# Single-residue changes in a nanobody against an anti-sigma factor antagonist

Target, an anti-sigma factor antagonist: MAEEPVPDRERAGQTGGLSVATTTTDGIRVLHPTGEIDHHTCGQLRQALNELTADRPRVVVDMSRVTFMDSSGINTLIAAYKHVTAAEGWIRIAAPTVPVLRVLQLVRLDGLITCYPDLDQALAP

Starting nanobody, numbered sequentially along the chain: QVQLVESGGGLVQAGGSLRLSCAASGFASDVYVMGWYRQAPGKQRELVAAIINGFRIEYADFVKGRFTISRGNAKNTVYLQMNSLSVEDTAVYYCATVGLDAETLEIGEYWGQGTQVTVSS

This is the structural model for those sequences.
């Protein structure tokens, strides 16, 4: 077992994972992930995104409480973008934290999924 | 280790064409961004063309339809076909890639060594 010494973080996928709350505002589904999005946790985000059964889905992912996101999260968001766009809807990101925004910008996903500084702006028409 | 191998640069007369190629290895999967940047002396490095997230192609405004970026058959290989070249296109052209490094398991940005394109009038 050659795992790196992991400090008190959740790199081993044991505790402090991810929770995703869902609310609806004016027909817009708002997802509220809290925690870290990685290989071990991204299934919860994927499941919440896959529950978009409405015609022309409108989705905001409020990332204000997401402290870390790796390639698993990026891939999950790309898949959601493709699904929502194919259904003639849209997906937006609200309030990404600095590390999350950095990763979105690095992979240029922020050019496909618009990032807003706060939830109110992401919900605006 | 991530390695990017570029080829295709050289000297060409104005109005001519060149084709650049880049092959990247050492990534765990298909890369998120792969494309070309250029830097002329005394200027900032600037985007030329990129394939982004496997389906979006972006070109800089100065390309104006003269260049075409495409994927090769091999994984993580791209080409830049440059037509109607002018003296203003003289620069070092760099292959750039953003992807999941197979050894570190982190997303990183990687650059080739660059290939000189010189357009003479």
């Amino acid at each position: 077992m050659a795992e790196e010494p992991v400090p008190d973080r959740e790199r081993a996928g044991q505790t402090g994972g991810l929770s995703v709350a869902t609310t609806t505002t004016d027909g817009i589904r708002v997802l509220h992930p809290t925690g870290e999005i990685d290989h071990h946790t991204c299934g919860q985000l994927r499941q919440a995104l896959n529950e978009l059964t409405a015609d022309r889905p409108r989705v905001v992912v409020d990332m204000s409480r997401v402290t870390f996101m790796d390639s698993s999260g990026i891939n999950t968001l790309i898949a959601a973008y493709k699904h929502v766009t194919a259904a003639e809807g849209w997906i937006r990101i609200a309030a990404p934290t600095v590390p999350v925004l950095r990763v979105l910008q690095l992979v240029r996903l922020d050019g496909l999924i618009t990032c807003y500084p706060d939830l109110d702006q992401a919900l605006a028409p | 280790q991530v390695q990017l191998v570029e080829s295709g640069g050289g000297l060409v007369q104005a109005g001519g064409s060149l084709r650049l190629s880049c092959a990247a290895s050492g990534f765990a999967s298909d890369v998120y961004v792969m494309g070309w940047y250029r830097q002329a002396p005394g200027k900032q490095r600037e985007l030329v063309a990129a394939i982004i997230n496997g389906f979006r192609i972006e070109y800089a405004d100065f390309v104006k339809g003269r260049f075409t970026i495409s994927r090769g058959n091999a994984k993580n290989t791209v080409y830049l076909q440059m037509n109607s070249l002018s003296v203003e296109d003289t620069a070092v052209y760099y292959c750039a890639t953003v992807g999941l490094d197979a050894e570190t398991l982190e997303i990183g940005e990687y650059w080739g060594q660059g290939t000189q394109v010189t357009v003479s009038s």

All structures and outcomes described here come from computation, and none reflects a measured affinity.

## Design 1: Val33 to Glu

With Val33 changed to Glu in CDR1, the nanobody is predicted to bind far worse than its parent, the starting sequence. In the parent, Val33 rests against target Val107 and Arg108. Glutamate might seem a natural partner for arginine, but no reliable complex emerges. A likely reason is the cost of burying a charge beside the target's nonpolar Val107. Val33 is retained.

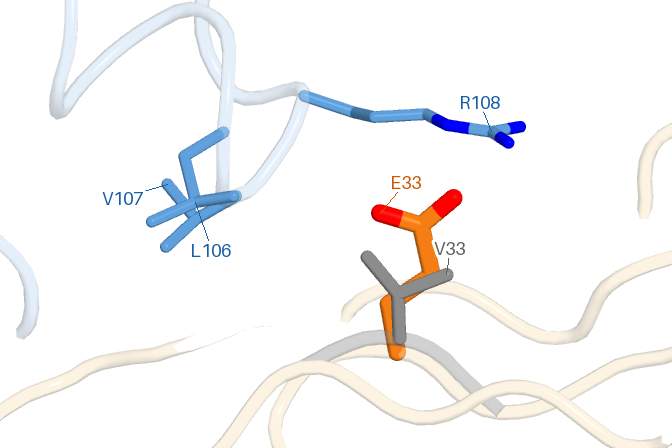
Val33 (gray) to Glu (orange), overlaid on the parent's pose, with target Leu106, Val107 and Arg108 in blue. The close-ups each come from a single predicted structure, whose polar contacts are dashed; the text counts only contacts that most of the models share.

## Design 2: Asn53 to Asp

Per the model, changing Asn53 to Asp in CDR2 probably impairs recognition of the target. Asn53 lies against target Ile78 and Leu112 and hydrogen-bonds to the backbone of target Val107, whereas the variant cannot be placed with confidence. Aspartate has a similar shape, but it lacks the amide donor and brings a charge that may suit these nonpolar neighbors poorly. The change is dropped.

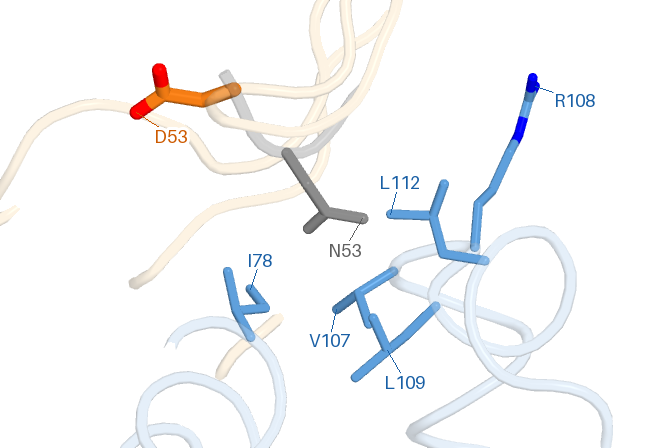
Asn53 to Asp, overlaid on the parent's pose, with target Ile78, Val107 and Leu112.

## Design 3: Val98 to Leu

Judged against the parent, Val98 to Leu in CDR3 confers greatly diminished predicted binding. Val98 meets Leu106 and Val107 on a target helix, and the leucine variant has no well-defined binding mode. Leucine is also hydrophobic but is longer and branches farther from the backbone, which suggests a closely fitted space. Val98 stays.

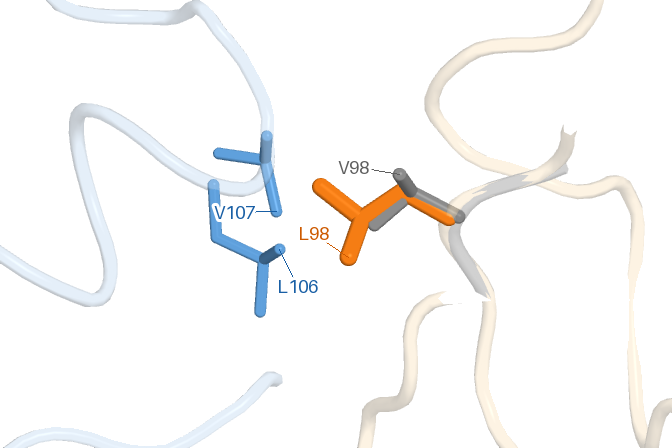
Val98 to Leu, overlaid on the parent's pose, with target Leu106 and Val107.

## Design 4: Tyr32 to Met

Changing Tyr32 to Met in CDR1 is predicted to weaken binding sharply. The tyrosine covers target Ile74, Ile78 and Val107 and forms a hydrogen bond with target Asn75. With methionine, the model finds no dependable complex. A thin, flexible side chain probably cannot replace the broad ring that spans these helical residues, and the parent is kept.

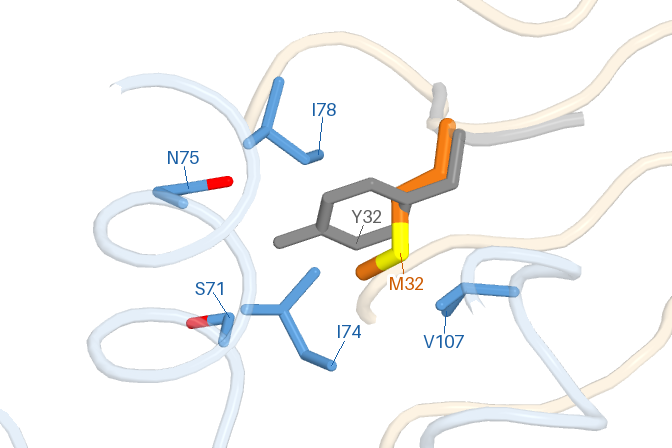
Tyr32 to Met, overlaid on the parent's pose, with target Ile74, Asn75, Ile78 and Val107.

## Design 5: Ile107 to Asn

Ile107 to Asn in CDR3 gives a modelled complex that is probably looser than the parent's. The nanobody's Ile107 contacts Ser71, Leu106 and Val107 of the target, while the variant's placement is uncertain. A polar amide is presumably a poor match for this largely aliphatic patch. Ile107 is retained.

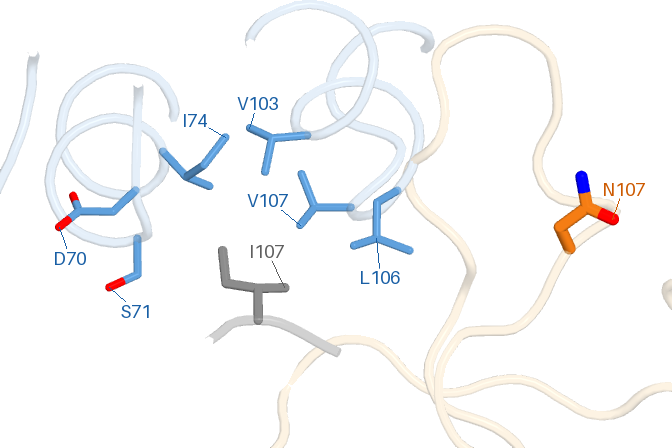
Nanobody Ile107 to Asn, overlaid on the parent's pose, with target Ser71, Leu106 and Val107.

## Design 6: Leu105 to Gly

Our model suggests that Leu105 to Gly in CDR3 greatly enhances recognition of the target. Neither residue makes a persistent contact with the target, so direct interactions do not explain the gain. Glycine allows backbone angles that leucine disfavors and may help the loop position Val98, Leu100 and Ile107, although this is conjecture. This design becomes the parent.

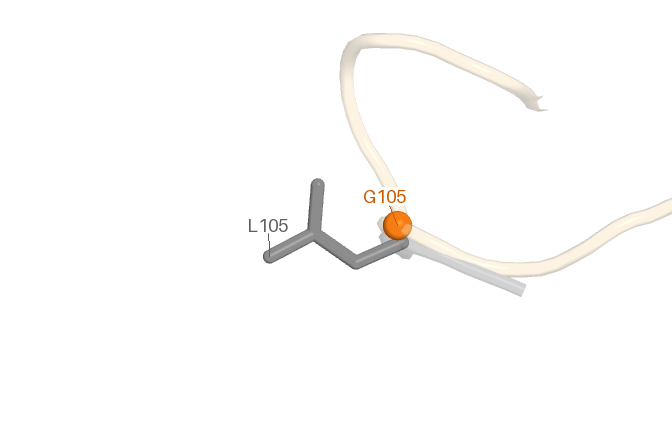
Leu105 to Gly, with no target residue near enough to be drawn.

## Design 7: Ile107 to Trp

With Ile107 changed to Trp, the nanobody ends up with worse predicted binding than the Gly105 parent. Tryptophan keeps the contacts with target Ser71 and Val107 and reaches target Asp70, Ile74 and Val103, but loses target Leu106. Nanobody Tyr32 also gains contact with target Ser71, including a hydrogen bond to its backbone. The wider footprint apparently does not make up for the fit of isoleucine against Leu106. The change is not carried forward.

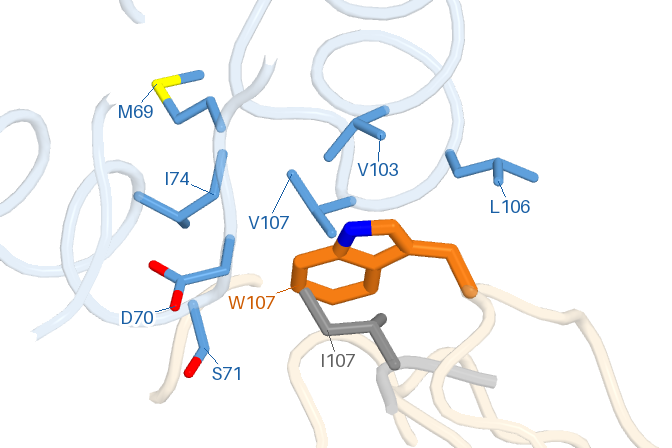
Nanobody Ile107 to Trp, with target Asp70, Ser71, Ile74, Val103, Leu106 and Val107.

## Design 8: Arg56 to Ile

Per the model, Arg56 to Ile in CDR2 probably leaves recognition of the target intact. In this parent Arg56 leans on target Leu112, and isoleucine does the same. Either side chain can offer a hydrocarbon surface to leucine, so the positive charge seems dispensable. With no clear gain, the parent keeps Arg56.

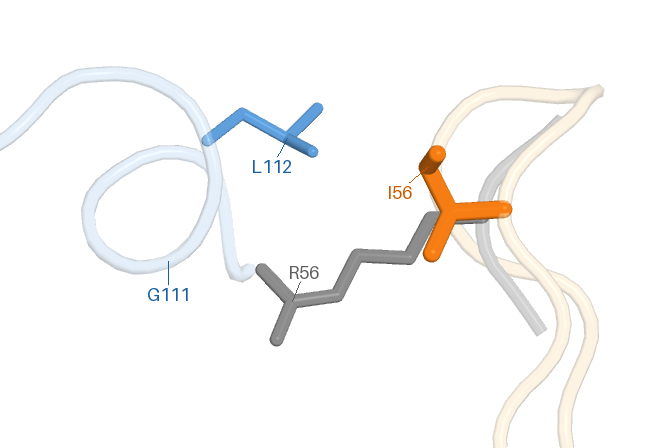
Arg56 to Ile, with target Gly111 and Leu112.

## Design 9: Ile107 to Asn in the Gly105 parent

Judged against the current parent, Ile107 to Asn again lowers predicted binding. This time the nanobody adopts a different pose. In place of the isoleucine's contacts with target Ser71, Leu106 and Val107, Asn107 hydrogen-bonds to target Glu36 and Asp38 and sits against target Asp38 and Phe68. The shift suggests that isoleucine helps hold CDR3 on its original patch and that the new polar contacts are an inadequate replacement. Ile107 stays.

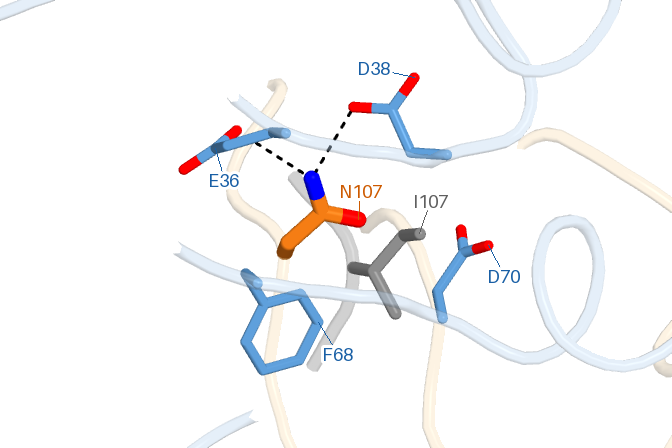
Ile107 to Asn, with the parent overlaid on the new pose beside target Glu36, Asp38, Phe68 and Asp70.

## Design 10: Asn53 to Ile

Changing Asn53 to Ile is expected to weaken binding severely. Isoleucine cannot reproduce the asparagine side chain's hydrogen bonding, and no trustworthy pose shows whether it still reaches target Ile78 and Leu112. Hydrophobicity alone is evidently insufficient here. One possibility is that a side chain branched next to the backbone fits badly, forfeiting the bond to target Val107 without useful packing in return. The parent is unchanged.

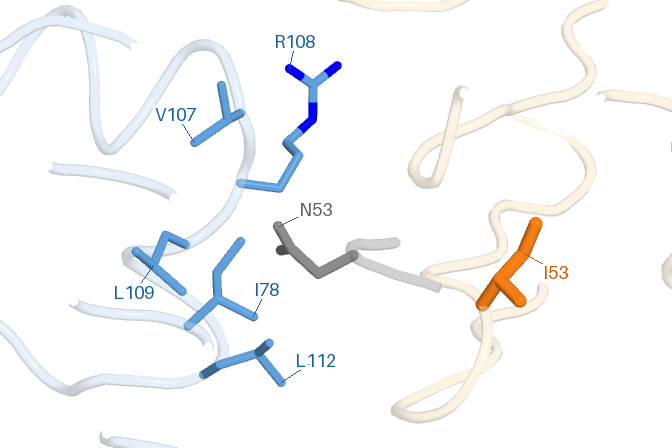
Asn53 to Ile, overlaid on the parent's pose, with target Ile78, Val107 and Leu112.

## Design 11: Val98 to Thr

Val98 to Thr yields a computed complex that is probably far looser than the parent's. Threonine touches the same target residues as valine, Leu106 and Val107, so the contacts alone do not account for the loss. The two side chains have nearly the same shape, but threonine replaces a methyl group with a hydroxyl. Stripping water from that hydroxyl against a nonpolar surface is the likely penalty. Val98 is retained.

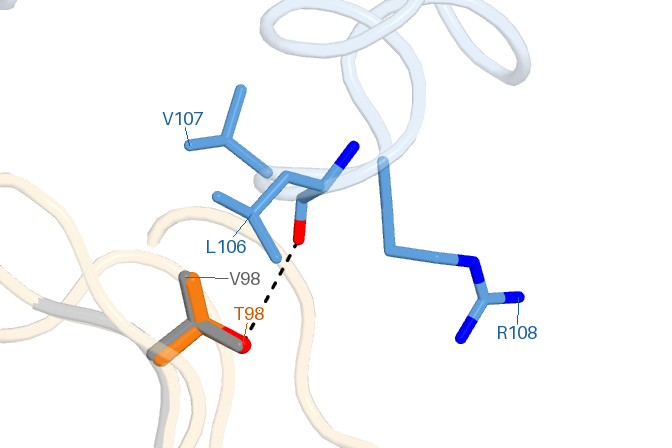
Val98 to Thr, with target Leu106, Val107 and Arg108.

## Design 12: Val98 to Phe

Our model suggests that Val98 to Phe strongly hinders recognition of the target. Where valine nestles against target Leu106 and Val107, phenylalanine gives no convincing bound arrangement, probably because the ring is too large. Taken with the leucine and threonine results, this implies that the position needs a side chain that is both small and nonpolar. The change is dropped.

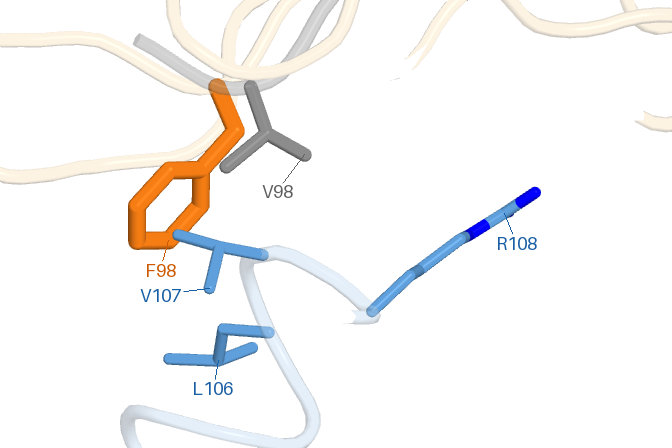
Val98 to Phe, with target Leu106, Val107 and Arg108.

## Design 13: Asn53 to Phe

With Asn53 changed to Phe, the nanobody is predicted to bind better than the parent. The hydrogen bond to the backbone of target Val107 is lost, but the ring keeps contact with target Ile78 and Leu112 and also presses against target Val107, Arg108 and Leu109. A flat ring with more reach than isoleucine appears to fill this mostly hydrophobic site well enough to outweigh the missing bond. This design, carrying Phe53 and Gly105, becomes the parent.

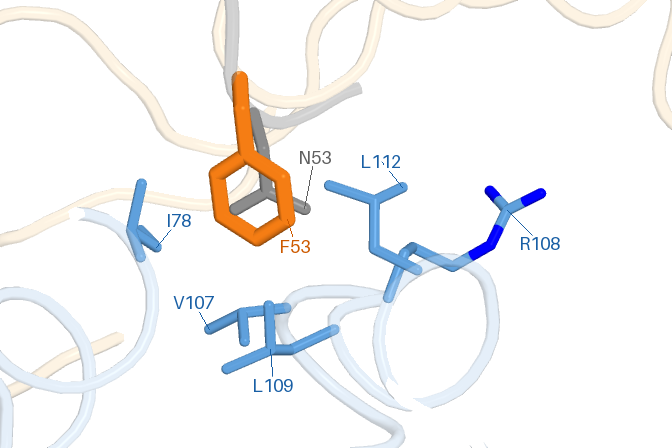
Asn53 to Phe, with target Ile78, Val107, Arg108, Leu109 and Leu112.

## Design 14: Phe53 to Ser

Per the model, Phe53 to Ser probably impairs recognition of the target. Serine only grazes target Ile78, Lys82 and Leu112, and the ring's contacts with target Val107, Arg108 and Leu109 disappear. The parent's salt bridge between nanobody Glu58 and target Arg108 is lost as well. The small side chain likely leaves the site underfilled and may let the rest of CDR2 shift. Phe53 stays.

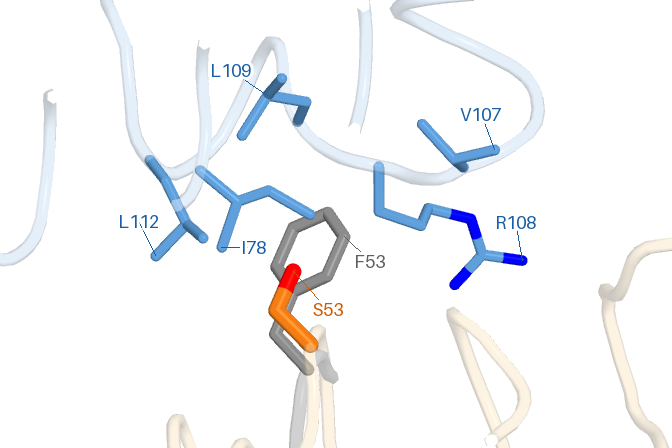
Phe53 to Ser, with target Ile78, Val107, Arg108, Leu109 and Leu112.

## Design 15: Tyr32 to Phe

Changing Tyr32 to Phe leaves predicted binding essentially unchanged. Phenylalanine gives up the contact and hydrogen bond with target Asn75, but still covers target Ile74, Ile78 and Val107 and now touches target Ser71. Set beside the large loss with methionine, this suggests that the aromatic ring matters more than the hydroxyl. The parent keeps Tyr32.

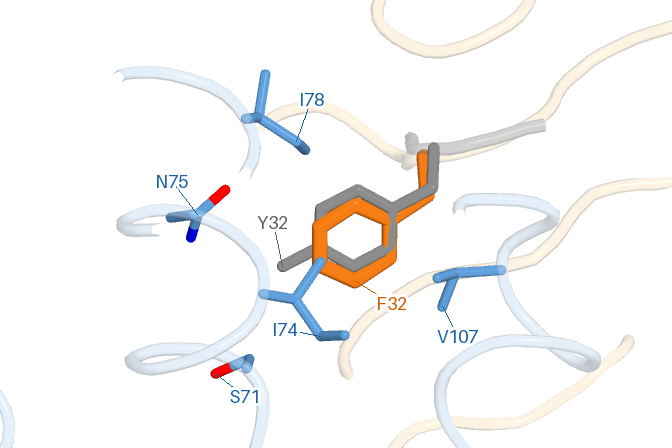
Tyr32 to Phe, with target Ser71, Ile74, Asn75, Ile78 and Val107.

## Final design: Asn53 to Phe and Leu105 to Gly

Design 13 is the best overall. It is predicted to bind far better than the starting nanobody, and its interface is modelled with confidence.

Final sequence: QVQLVESGGGLVQAGGSLRLSCAASGFASDVYVMGWYRQAPGKQRELVAAIIFGFRIEYADFVKGRFTISRGNAKNTVYLQMNSLSVEDTAVYYCATVGLDAETGEIGEYWGQGTQVTVSS

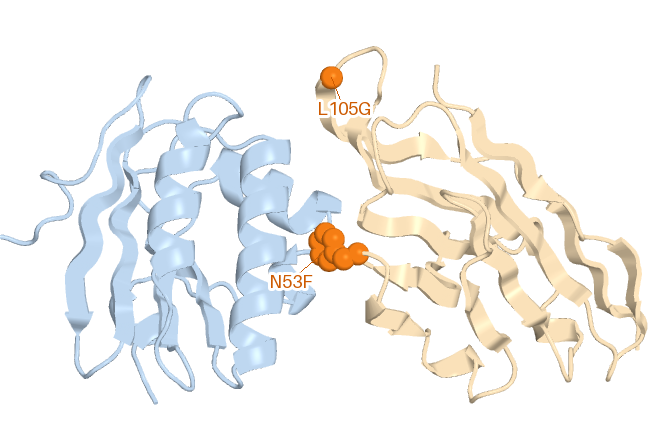
The final complex, with the target in pale blue, the nanobody in pale orange and the changed residues, Phe53 and Gly105, as orange spheres.

## What the predictions favor

The predictions favor a binder that closely fits the nonpolar surface formed by target Ile74, Ile78, Leu106, Val107, Leu109 and Leu112. Aromatic rings suit two nanobody positions: Tyr or Phe at 32, and Phe at 53. Compact aliphatic residues are preferred at three others, namely Val33, Val98 and Ile107. Glycine is strongly favored over leucine at 105, perhaps through its effect on the shape of CDR3.

Around this core, nanobody Ile52 contacts target Arg108, which also forms a salt bridge with nanobody Glu58. Nanobody Phe55 lies against target Tyr81, Lys82 and Leu112, and nanobody Leu100 meets target Ser71. These nanobody positions are not varied, so their importance is untested. Position 56 accepts either Arg or Ile.

The predictions disfavor acidic residues at nanobody positions 33 and 53, methionine at 32, isoleucine or serine at 53, and polar or bulkier replacements at 98 and 107. Added contacts seem to help only when the side chain also matches the shape and polarity of its site.